An acidic protein surface poses a chemical problem: its carboxylates are well hydrated, and a binder that covers them must compensate for the water it displaces. The site considered here, on the universal stress protein UspA from Brevibacterium, mixes aspartates and glutamates with nonpolar side chains across strands, loops and a helical segment.

Target sequence: MTILIGYLPAPEGEAALRAGFAEAKLRSSAAVVINSQRRGSSGAPTEIGEDEIKRIVELGKESDVEVEVLQPDHEDDLPGTLNDLAVEYEAQLIVIGLRKRSAIGKFILGSQAQRILLEAEVPVLTAKA

The starting binder is a nanobody (VHH): AVQLQASGGGFVQPGGSLRLSCAASGFITKRSILGWFRQAPGKEREFVSSIRLEDGSTNYADSVKGRFTISRDNSKNTVYLQMNSLRAEDTATYYCAKLLRSSGPLKPYYWGQGTQVTVSS

A model of the two together, with the target as the first chain:
């Protein structure tokens, strides 16, 4: 059994990591961190490099959590990609972060997050930055 | 991390046979799907074959059906591609890949190093 964590290099991604690793520790589960990219968008701001991958793995080690980081491509179906990975890794939980609209300071639920919540067949935990 | 180590490529005459191996390690589960892709010079990678580790069910590209056989040894986390009746058009670098389990088309998301297969008289 595992915990899937949706990640991008932003405050909401960091919130998801920390909440997800805390849950994984409590459940004695491994974590699978997903940094998914649109096909053909290599080098986009949401893509993480080797240094960030190493940091994420070390952060998991600090919580006694075994971590694998995956960077799958997706076209327009990030929620479908996460659900496919949840089936493969027998995930008991998906963790995603909420982003904050800087102009008004409110947390928002984007269309990708809404689709994840509606399509997931396992519980989804949302984390606020 | 997932590691995929492909081996078994080589030089062979038309009509000959080769057997490729792909040893997998890391986050591999019984639900994982492994497969083979190939890339000829100047062309895009194309699907060759896949196998579900859970039940051994297979898929093949039409161009190799009846000539190639994919198989698995779950005790070693290894898949094999038996390539028979090889043709010049099978000349390519062959890559082992880990595929997403999907309700739609299978999508590779981890790639191994390639192994060269050259079919020439």
């Amino acid at each position: 059994m595992t915990i899937l964590i949706g990640y991008l290099p932003a405050p909401e991604g960091e919130a998801a990591l920390r909440a997800g690793f805390a849950e994984a520790k409590l459940r004695s589960s491994a974590a699978v961190v997903i940094n998914s990219q649109r096909r053909g968008s290599s080098g986009a701001p949401t893509e993480i490099g080797e240094d960030e991958i190493k940091r994420i793995v070390e952060l998991g080690k600090e919580s006694d959590v075994e971590v694998e980081v995956l960077q799958p491509d997706h076209e327009d179906d990030l929620p479908g990609t996460l659900n496919d990975l949840a089936v493969e890794y027998e995930a008991q939980l998906i963790v995603i972060g909420l982003r904050k609209r800087s102009a008004i300071g409110k947390f928002i639920l984007g269309s990708q997050a809404q689709r994840i919540l509606l399509e997931a067949e396992v519980p989804v935990l949302t984390a606020k930055a | 991390a997932v590691q995929l180590q492909a081996s078994g490529g080589g030089f062979v005459q038309p009509g000959g046979s080769l057997r490729l191996s792909c040893a997998a390690s890391g986050f591999i589960t019984k639900r994982s799907i492994l497969g083979w892709f190939r890339q000829a010079p100047g062309k895009e990678r194309e699907f060759v074959s896949s196998i579900r580790l859970e039940d051994g069910s297979t898929n093949y590209a039409d161009s190799v059906k009846g000539r190639f056989t994919i198989s698995r040894d779950n005790s070693k986390n290894t898949v094999y591609l038996q390539m028979n009746s090889l043709r010049a058009e099978d000349t390519a670098t062959y890559y082992c890949a880990k595929l997403l389990r999907s309700s739609g088309p299978l999508k590779p998301y981890y790639w191994g190093q390639g192994t060269q297969v050259t079919v020439s008289s």

Numbering is sequential along each chain and follows no antibody scheme. All structures and binding effects described here are computed, not measured.

Initially, the binder's CDR1 and CDR3 loops meet around target Glu88 and Tyr89. Each candidate is made from, and compared with, the best design so far, called the template.

## Candidate 1: adjacent CDR3 positions

With Leu100Arg/Arg101Tyr in the sequence, predicted affinity is about unchanged. Binder position 100 trades nonpolar contact with target Leu85 for a salt bridge to Asp84, while position 101 keeps target Val87 and adds Glu88. The gains and losses may offset each other. The template stays as it is.

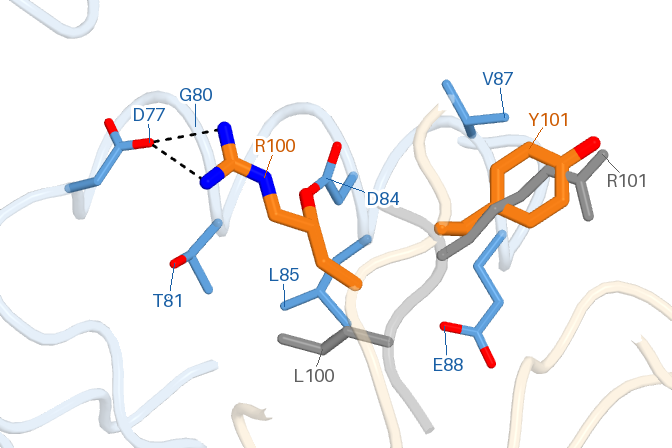
Leu100Arg/Arg101Tyr near target Asp84, Leu85, Val87 and Glu88, with old side chains gray, new ones orange and target residues blue. In every panel, a dashed line is a polar contact in that particular model; the text follows the consensus of the predictions, so the two can differ.

## Candidate 2: basic residues in CDR1 and CDR3

For the Arg31Lys/Pro105Arg variant, the computed strength of binding grows greatly. Binder Lys31 lies against target Glu88 and Glu90, as the arginine does, and also reaches Val87. Binder Pro105 has no steady partner, whereas Arg105 forms a salt bridge with target Glu75, despite the like charge of target Arg39 nearby.

Elsewhere, binder Lys30 pairs with target Glu90 and binder Leu100 meets target Leu70, while binder Arg101 and Tyr109 give up contacts on the helix. Better charge pairing is a plausible cause, but neither edit can be credited alone. Both are carried forward.

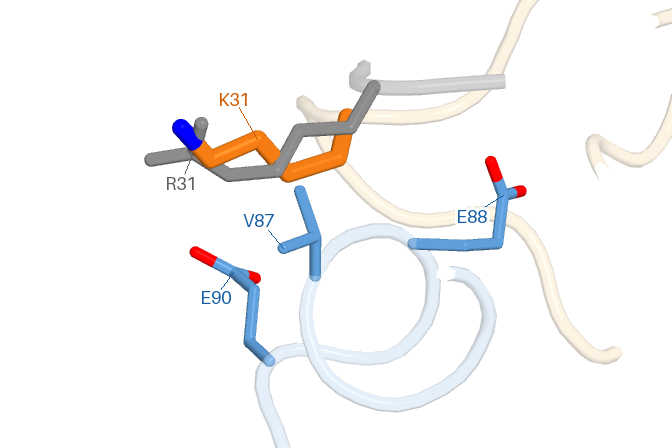
Arg31Lys beside target Val87, Glu88 and Glu90.

## Candidate 3: glycine at 103

Ser103Gly is predicted to be favorable for binding. The binder's serine hydrogen-bonds to target Thr81 and the His74 backbone, and its own backbone bonds to target Thr81 and Asp84. Glycine keeps only the backbone bond to Thr81, and neighboring binder Gly104 also releases Asp84. Lost bonds do not explain a gain; glycine may let CDR3 adopt a less strained shape. This candidate becomes the template.

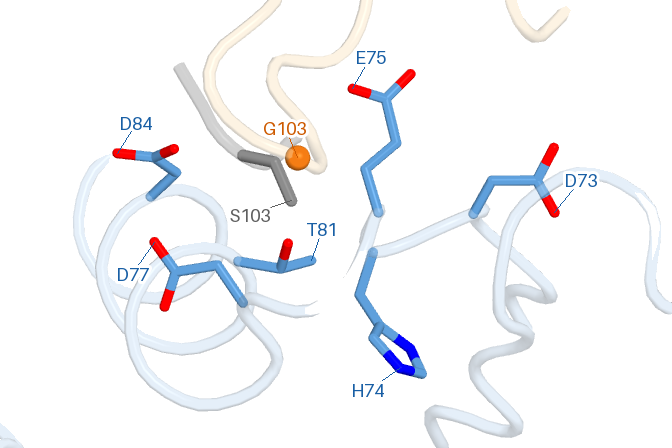
Ser103Gly among target His74, Thr81 and Asp84.

## Candidate 4: arginine at 103

The binder with Gly103Arg is expected to bind far less avidly than the template. Arginine forms a salt bridge with target Asp77 and a hydrogen bond to the Glu75 backbone. Its own backbone bond shifts from target Thr81 to Asp84, and binder Arg101 loses contact with Asp84. A complementary charge apparently cannot repay the loss of glycine's compactness or flexibility. The edit is dropped.

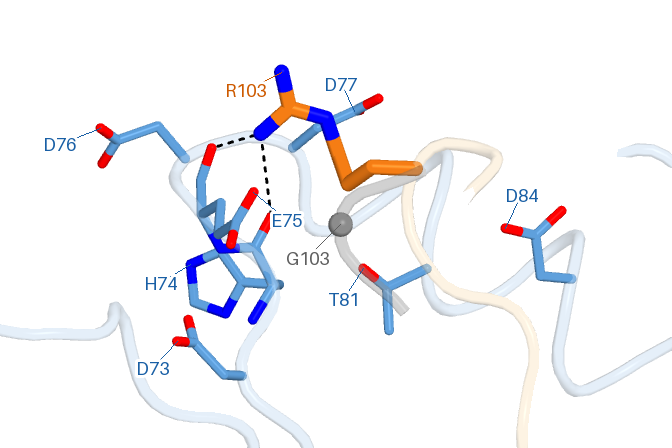
Gly103Arg with target Glu75, Asp77, Thr81 and Asp84.

## Candidate 5: valine at 109

Carrying Tyr109Val, the modelled binder binds much less readily. In the template, this CDR3 tyrosine rests against target Leu70 and Gln71 and hydrogen-bonds to the Gln71 backbone. The variant cannot be placed reliably on the target. Valine is shorter and lacks a hydroxyl, so it probably performs neither role. Tyr109 stays.

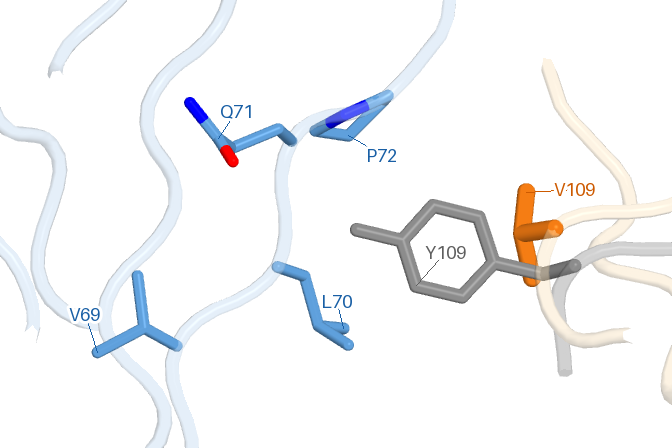
Tyr109Val beside target Leu70, Gln71 and Pro72.

## Candidate 6: isoleucine at 99

Once Leu99Ile is in the sequence, predicted affinity is far lower. Either isomer only grazes target Glu88, but the rest of CDR3 responds. Binder Leu100 leaves target Leu70 and Tyr89 for Glu88, and binder Lys107 loses its salt bridge to target Glu75. Leucine may therefore support the loop's shape in a way that a β-branched residue cannot. The edit is discarded.

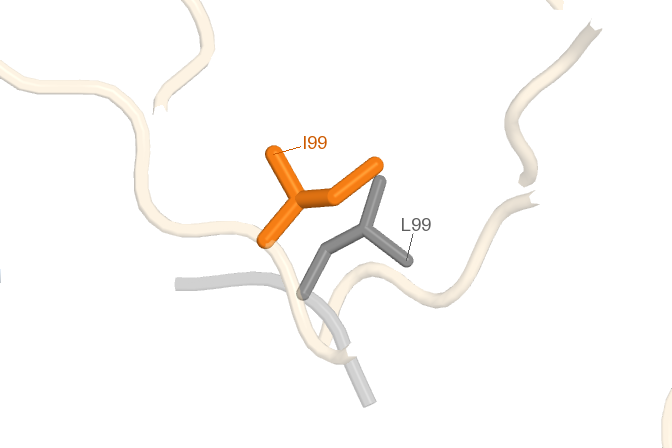
Leu99Ile, with no target residue close enough to be drawn.

## Candidate 7: tyrosines at 27 and 105

For Phe27Tyr/Arg105Tyr, computed binding strength shrinks sharply. Binder Phe27, in CDR1, nestles among target Ala30, Val32, Glu66, Val67, Glu68 and Tyr89; tyrosine retains only Tyr89. Binder Tyr105 removes the like charge near target Arg39 but finds no lasting partner, and binder Thr29 and Leu100 both lose target Tyr89. A hydroxyl may be unwelcome in the partly nonpolar patch around position 27, although the edits are not separated. Neither is kept.

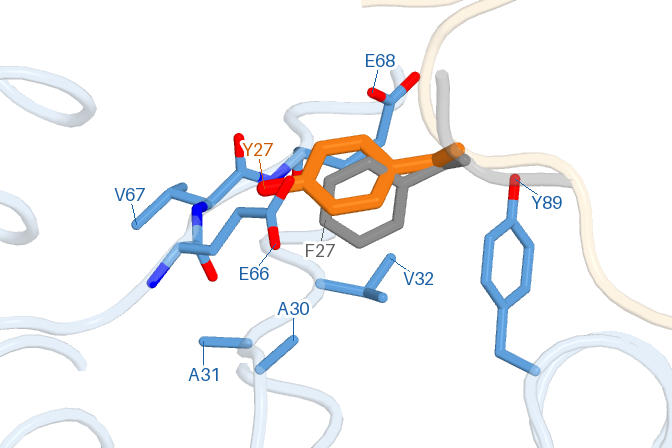
Phe27Tyr with target Ala30, Val32, Val67 and Tyr89.

## Candidate 8: conservative exchanges

The predicted effect of Thr58Ser/Lys107Arg on binding is favorable. Binder position 58, in CDR2, makes no persistent target contact with either residue. In CDR3, Arg107 preserves lysine's salt bridge to target Glu75 while approaching the positive charge of target Arg39. These contacts do not explain the improvement. Both edits enter the template.

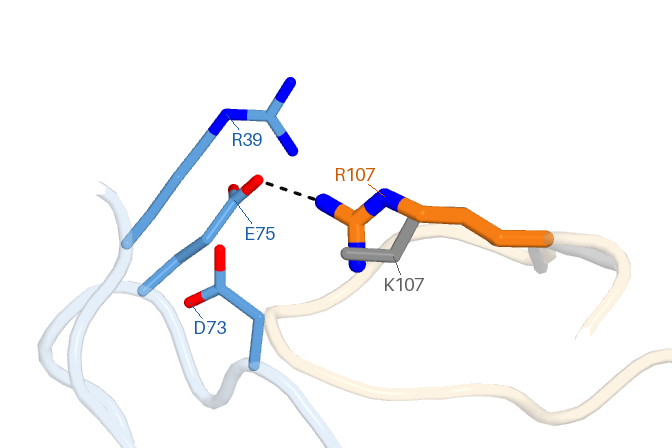
Lys107Arg near target Arg39, Asp73 and Glu75.

## Candidate 9: larger residues at 29 and 99

With Thr29Tyr/Leu99Arg, the binder is expected to hold the target far less avidly than the template does. Binder Thr29 hydrogen-bonds to the backbone of target Glu88 and touches Tyr89, while binder Leu99 lies at the margin of the interface. No dependable arrangement emerges for the variant. The ring could crowd the target helix, or arginine could disturb CDR3. The template is retained.

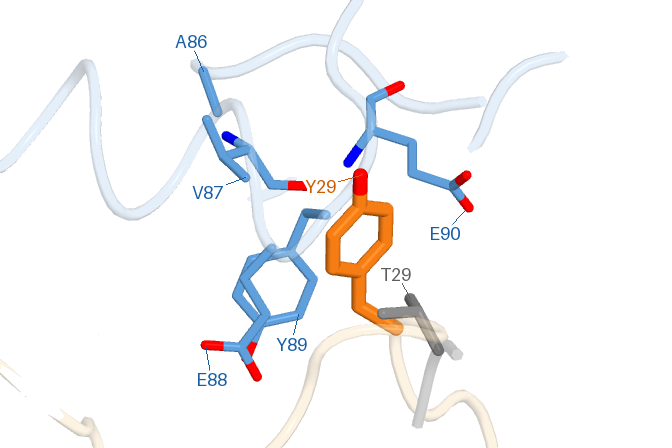
Thr29Tyr, laid onto the template's pose, near target Glu88 and Tyr89.

## Candidate 10: CDR1 positions 30 and 31

Given Lys30Arg/Lys31Tyr, the binder is predicted to bind more readily. Binder Arg30 maintains the salt bridge with target Glu90. Binder Tyr31 lies over target Glu88 and Glu90, where lysine covers Val87 and Glu88, and binder Arg107 is no longer close to target Arg39. The ring may offer a broad surface to the glutamates' methylene groups, though its share of the gain is unresolved. Both edits are carried forward.

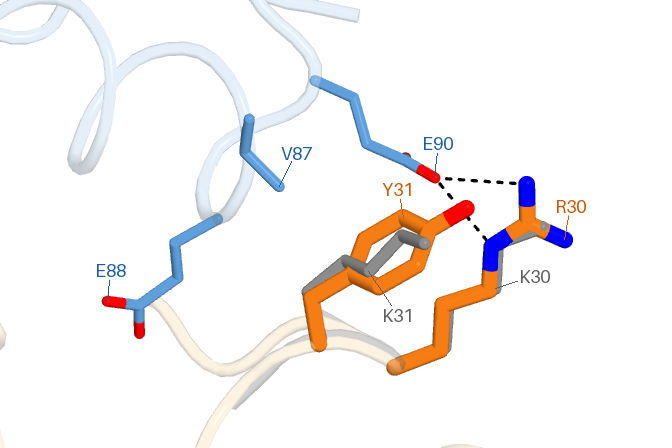
Lys30Arg/Lys31Tyr beside target Val87, Glu88 and Glu90.

## Candidate 11: asparagine at 101

With Arg101Asn in place, predicted affinity is lower. The CDR3 arginine leans on target Asp84, whereas asparagine only brushes Asp84 and Leu85. The shorter, neutral side chain probably sacrifices reach and some general attraction to the acidic helix. Arg101 remains.

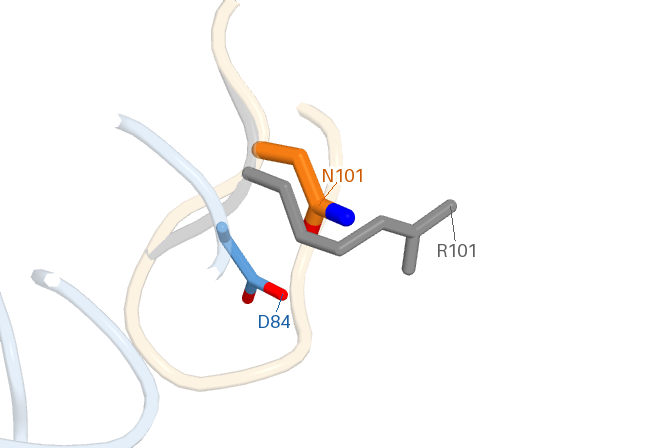
Arg101Asn next to target Asp84.

## Candidate 12: asparagine at 99

For the Leu99Asn variant, modelled binding weakens greatly. Leucine scarcely reaches target Glu88, yet its replacement leaves the binder without a well-defined position. As with isoleucine, the result suggests a structural role within CDR3 that depends on leucine's particular nonpolar shape. The edit is not adopted.

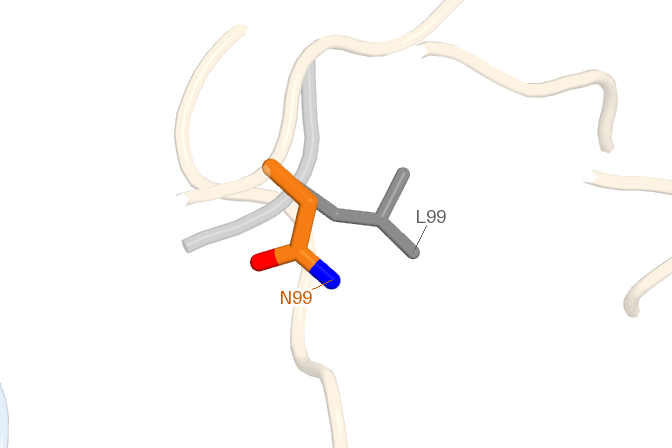
Leu99Asn, laid onto the template's pose, with no target residue near enough to show.

## Candidate 13: CDR1 positions 31 and 32

Tyr31Ala/Ser32Arg is computed to be strongly unfavorable for binding. The edits remove the binder ring that covers target Glu88 and Glu90 and the serine that hydrogen-bonds to Glu88. The resulting complex is too uncertain to assign new contacts. Arginine complements glutamate in charge but may not fit a serine's space, and either edit could be responsible. Both are dropped.

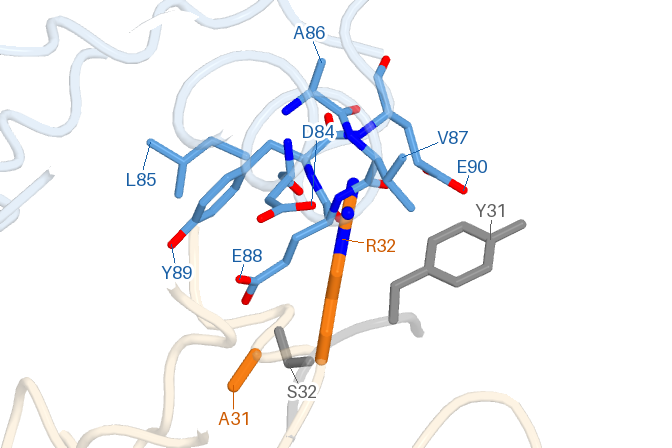
Tyr31Ala/Ser32Arg, laid onto the template's pose, near target Glu88, Tyr89 and Glu90.

## Candidate 14: lysine at 107

The binder with Arg107Lys is expected to bind about as avidly as the template. Arginine here pairs with target Asp73 and Glu75, and lysine with Glu75 alone. Either cation appears adequate, which cautions against attributing the gain in candidate 8 to arginine. The template keeps Arg107.

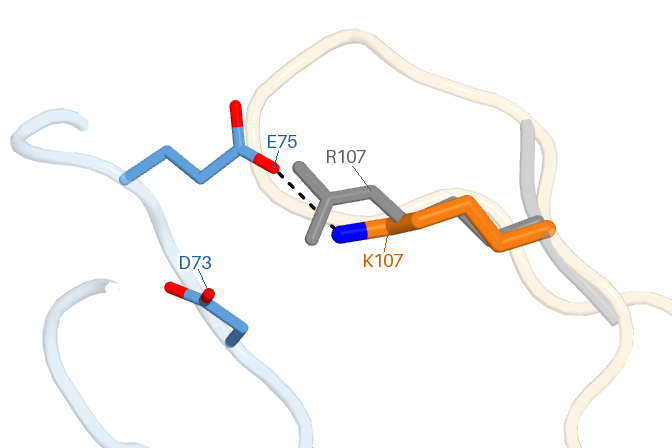
Arg107Lys facing target Asp73 and Glu75.

## Candidate 15: positions 31 and 103

Bearing Tyr31Leu/Gly103Glu, the modelled binder binds less readily. Binder Leu31 touches target Val87 and Glu88 but gives up Glu90. Binder Glu103 hydrogen-bonds to the target backbone from Glu75 to Asp77, and its own backbone engages target Asp84 in place of Asp73 and Thr81. Binder Arg107 loses its salt bridge to target Glu75. Placing a carboxylate against an acidic loop plausibly costs more than the new bonds return, though losing the tyrosine may also matter. Neither edit is kept.

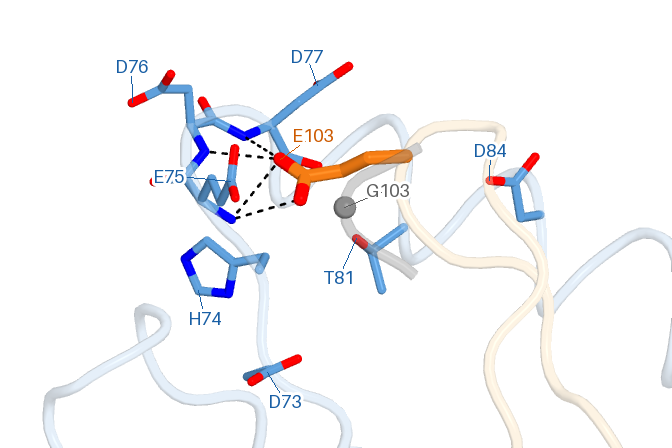
Gly103Glu among target His74, Glu75, Asp76, Asp77 and Asp84.

## Candidate 16: tyrosine at 102

Once Ser102Tyr is introduced, predicted affinity is much lower. The CDR3 serine hydrogen-bonds to the backbone of target Asp73. Tyrosine also bonds to Asp73 and adds contact with target Pro72, Thr81 and Leu85. Farther away, however, binder Ala1, Phe27 and Thr29 lose contacts with target Glu68, Val67 and Tyr89, respectively. Accommodating the ring may shift the whole nanobody at the expense of CDR1. Ser102 stays.

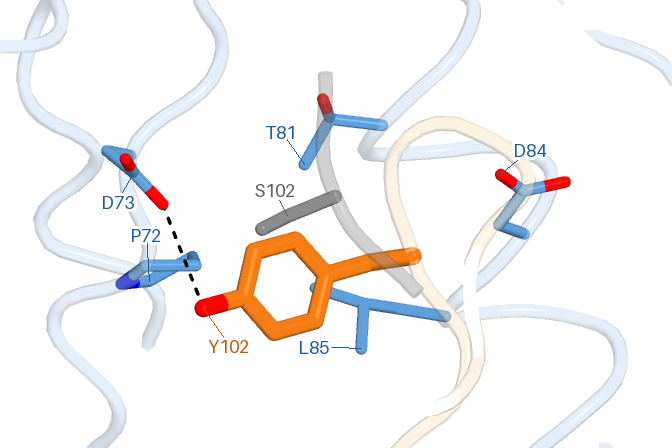
Ser102Tyr with target Pro72, Asp73, Thr81 and Leu85.

## The resulting design

The best design is candidate 10: AVQLQASGGGFVQPGGSLRLSCAASGFITRYSILGWFRQAPGKEREFVSSIRLEDGSSNYADSVKGRFTISRDNSKNTVYLQMNSLRAEDTATYYCAKLLRSGGRLRPYYWGQGTQVTVSS

It differs from the start by Lys30Arg/Arg31Tyr/Thr58Ser/Ser103Gly/Pro105Arg/Lys107Arg. Its predicted binding is far better, and its interface is modelled with confidence.

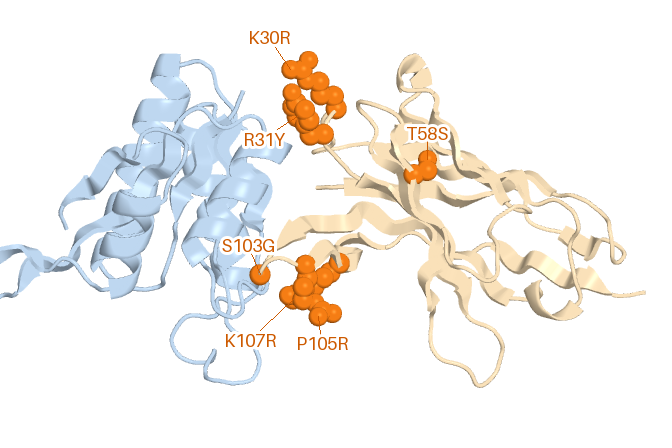
The final complex, with the target pale blue, the binder pale orange and side chains that differ from the start as orange spheres.

## What the target wants

The predictions favor nonpolar side chains over the target's strands and the adjoining helix. Binder Phe27 occupies the patch around target Val32, Val67 and Tyr89, and binder Leu100, Tyr109 and Tyr110 gather around target Leu70. Polar groups from binder Thr29, Ser32 and Lys98 engage target Glu88, with binder Tyr31 lying across it.

Positive charge is favored beside the other carboxylates: binder Arg30 at target Glu90, Arg101 at target Asp84, and Arg105 with either arginine or lysine at 107 near target Glu75. CDR3 fares best with leucine at 99 and the small Ser102 and Gly103, probably for reasons of loop shape.

The predictions disfavor bulk at binder positions 102 and 103, even with a complementary charge at 103, as well as replacing Leu99 or shortening Arg101 or Tyr109. Tyrosine at 27 or 29, arginine at 32 and glutamate at 103 are also suspect, though each appears only alongside another edit. New local contacts are a poor guide when they come at the cost of contacts elsewhere in the interface.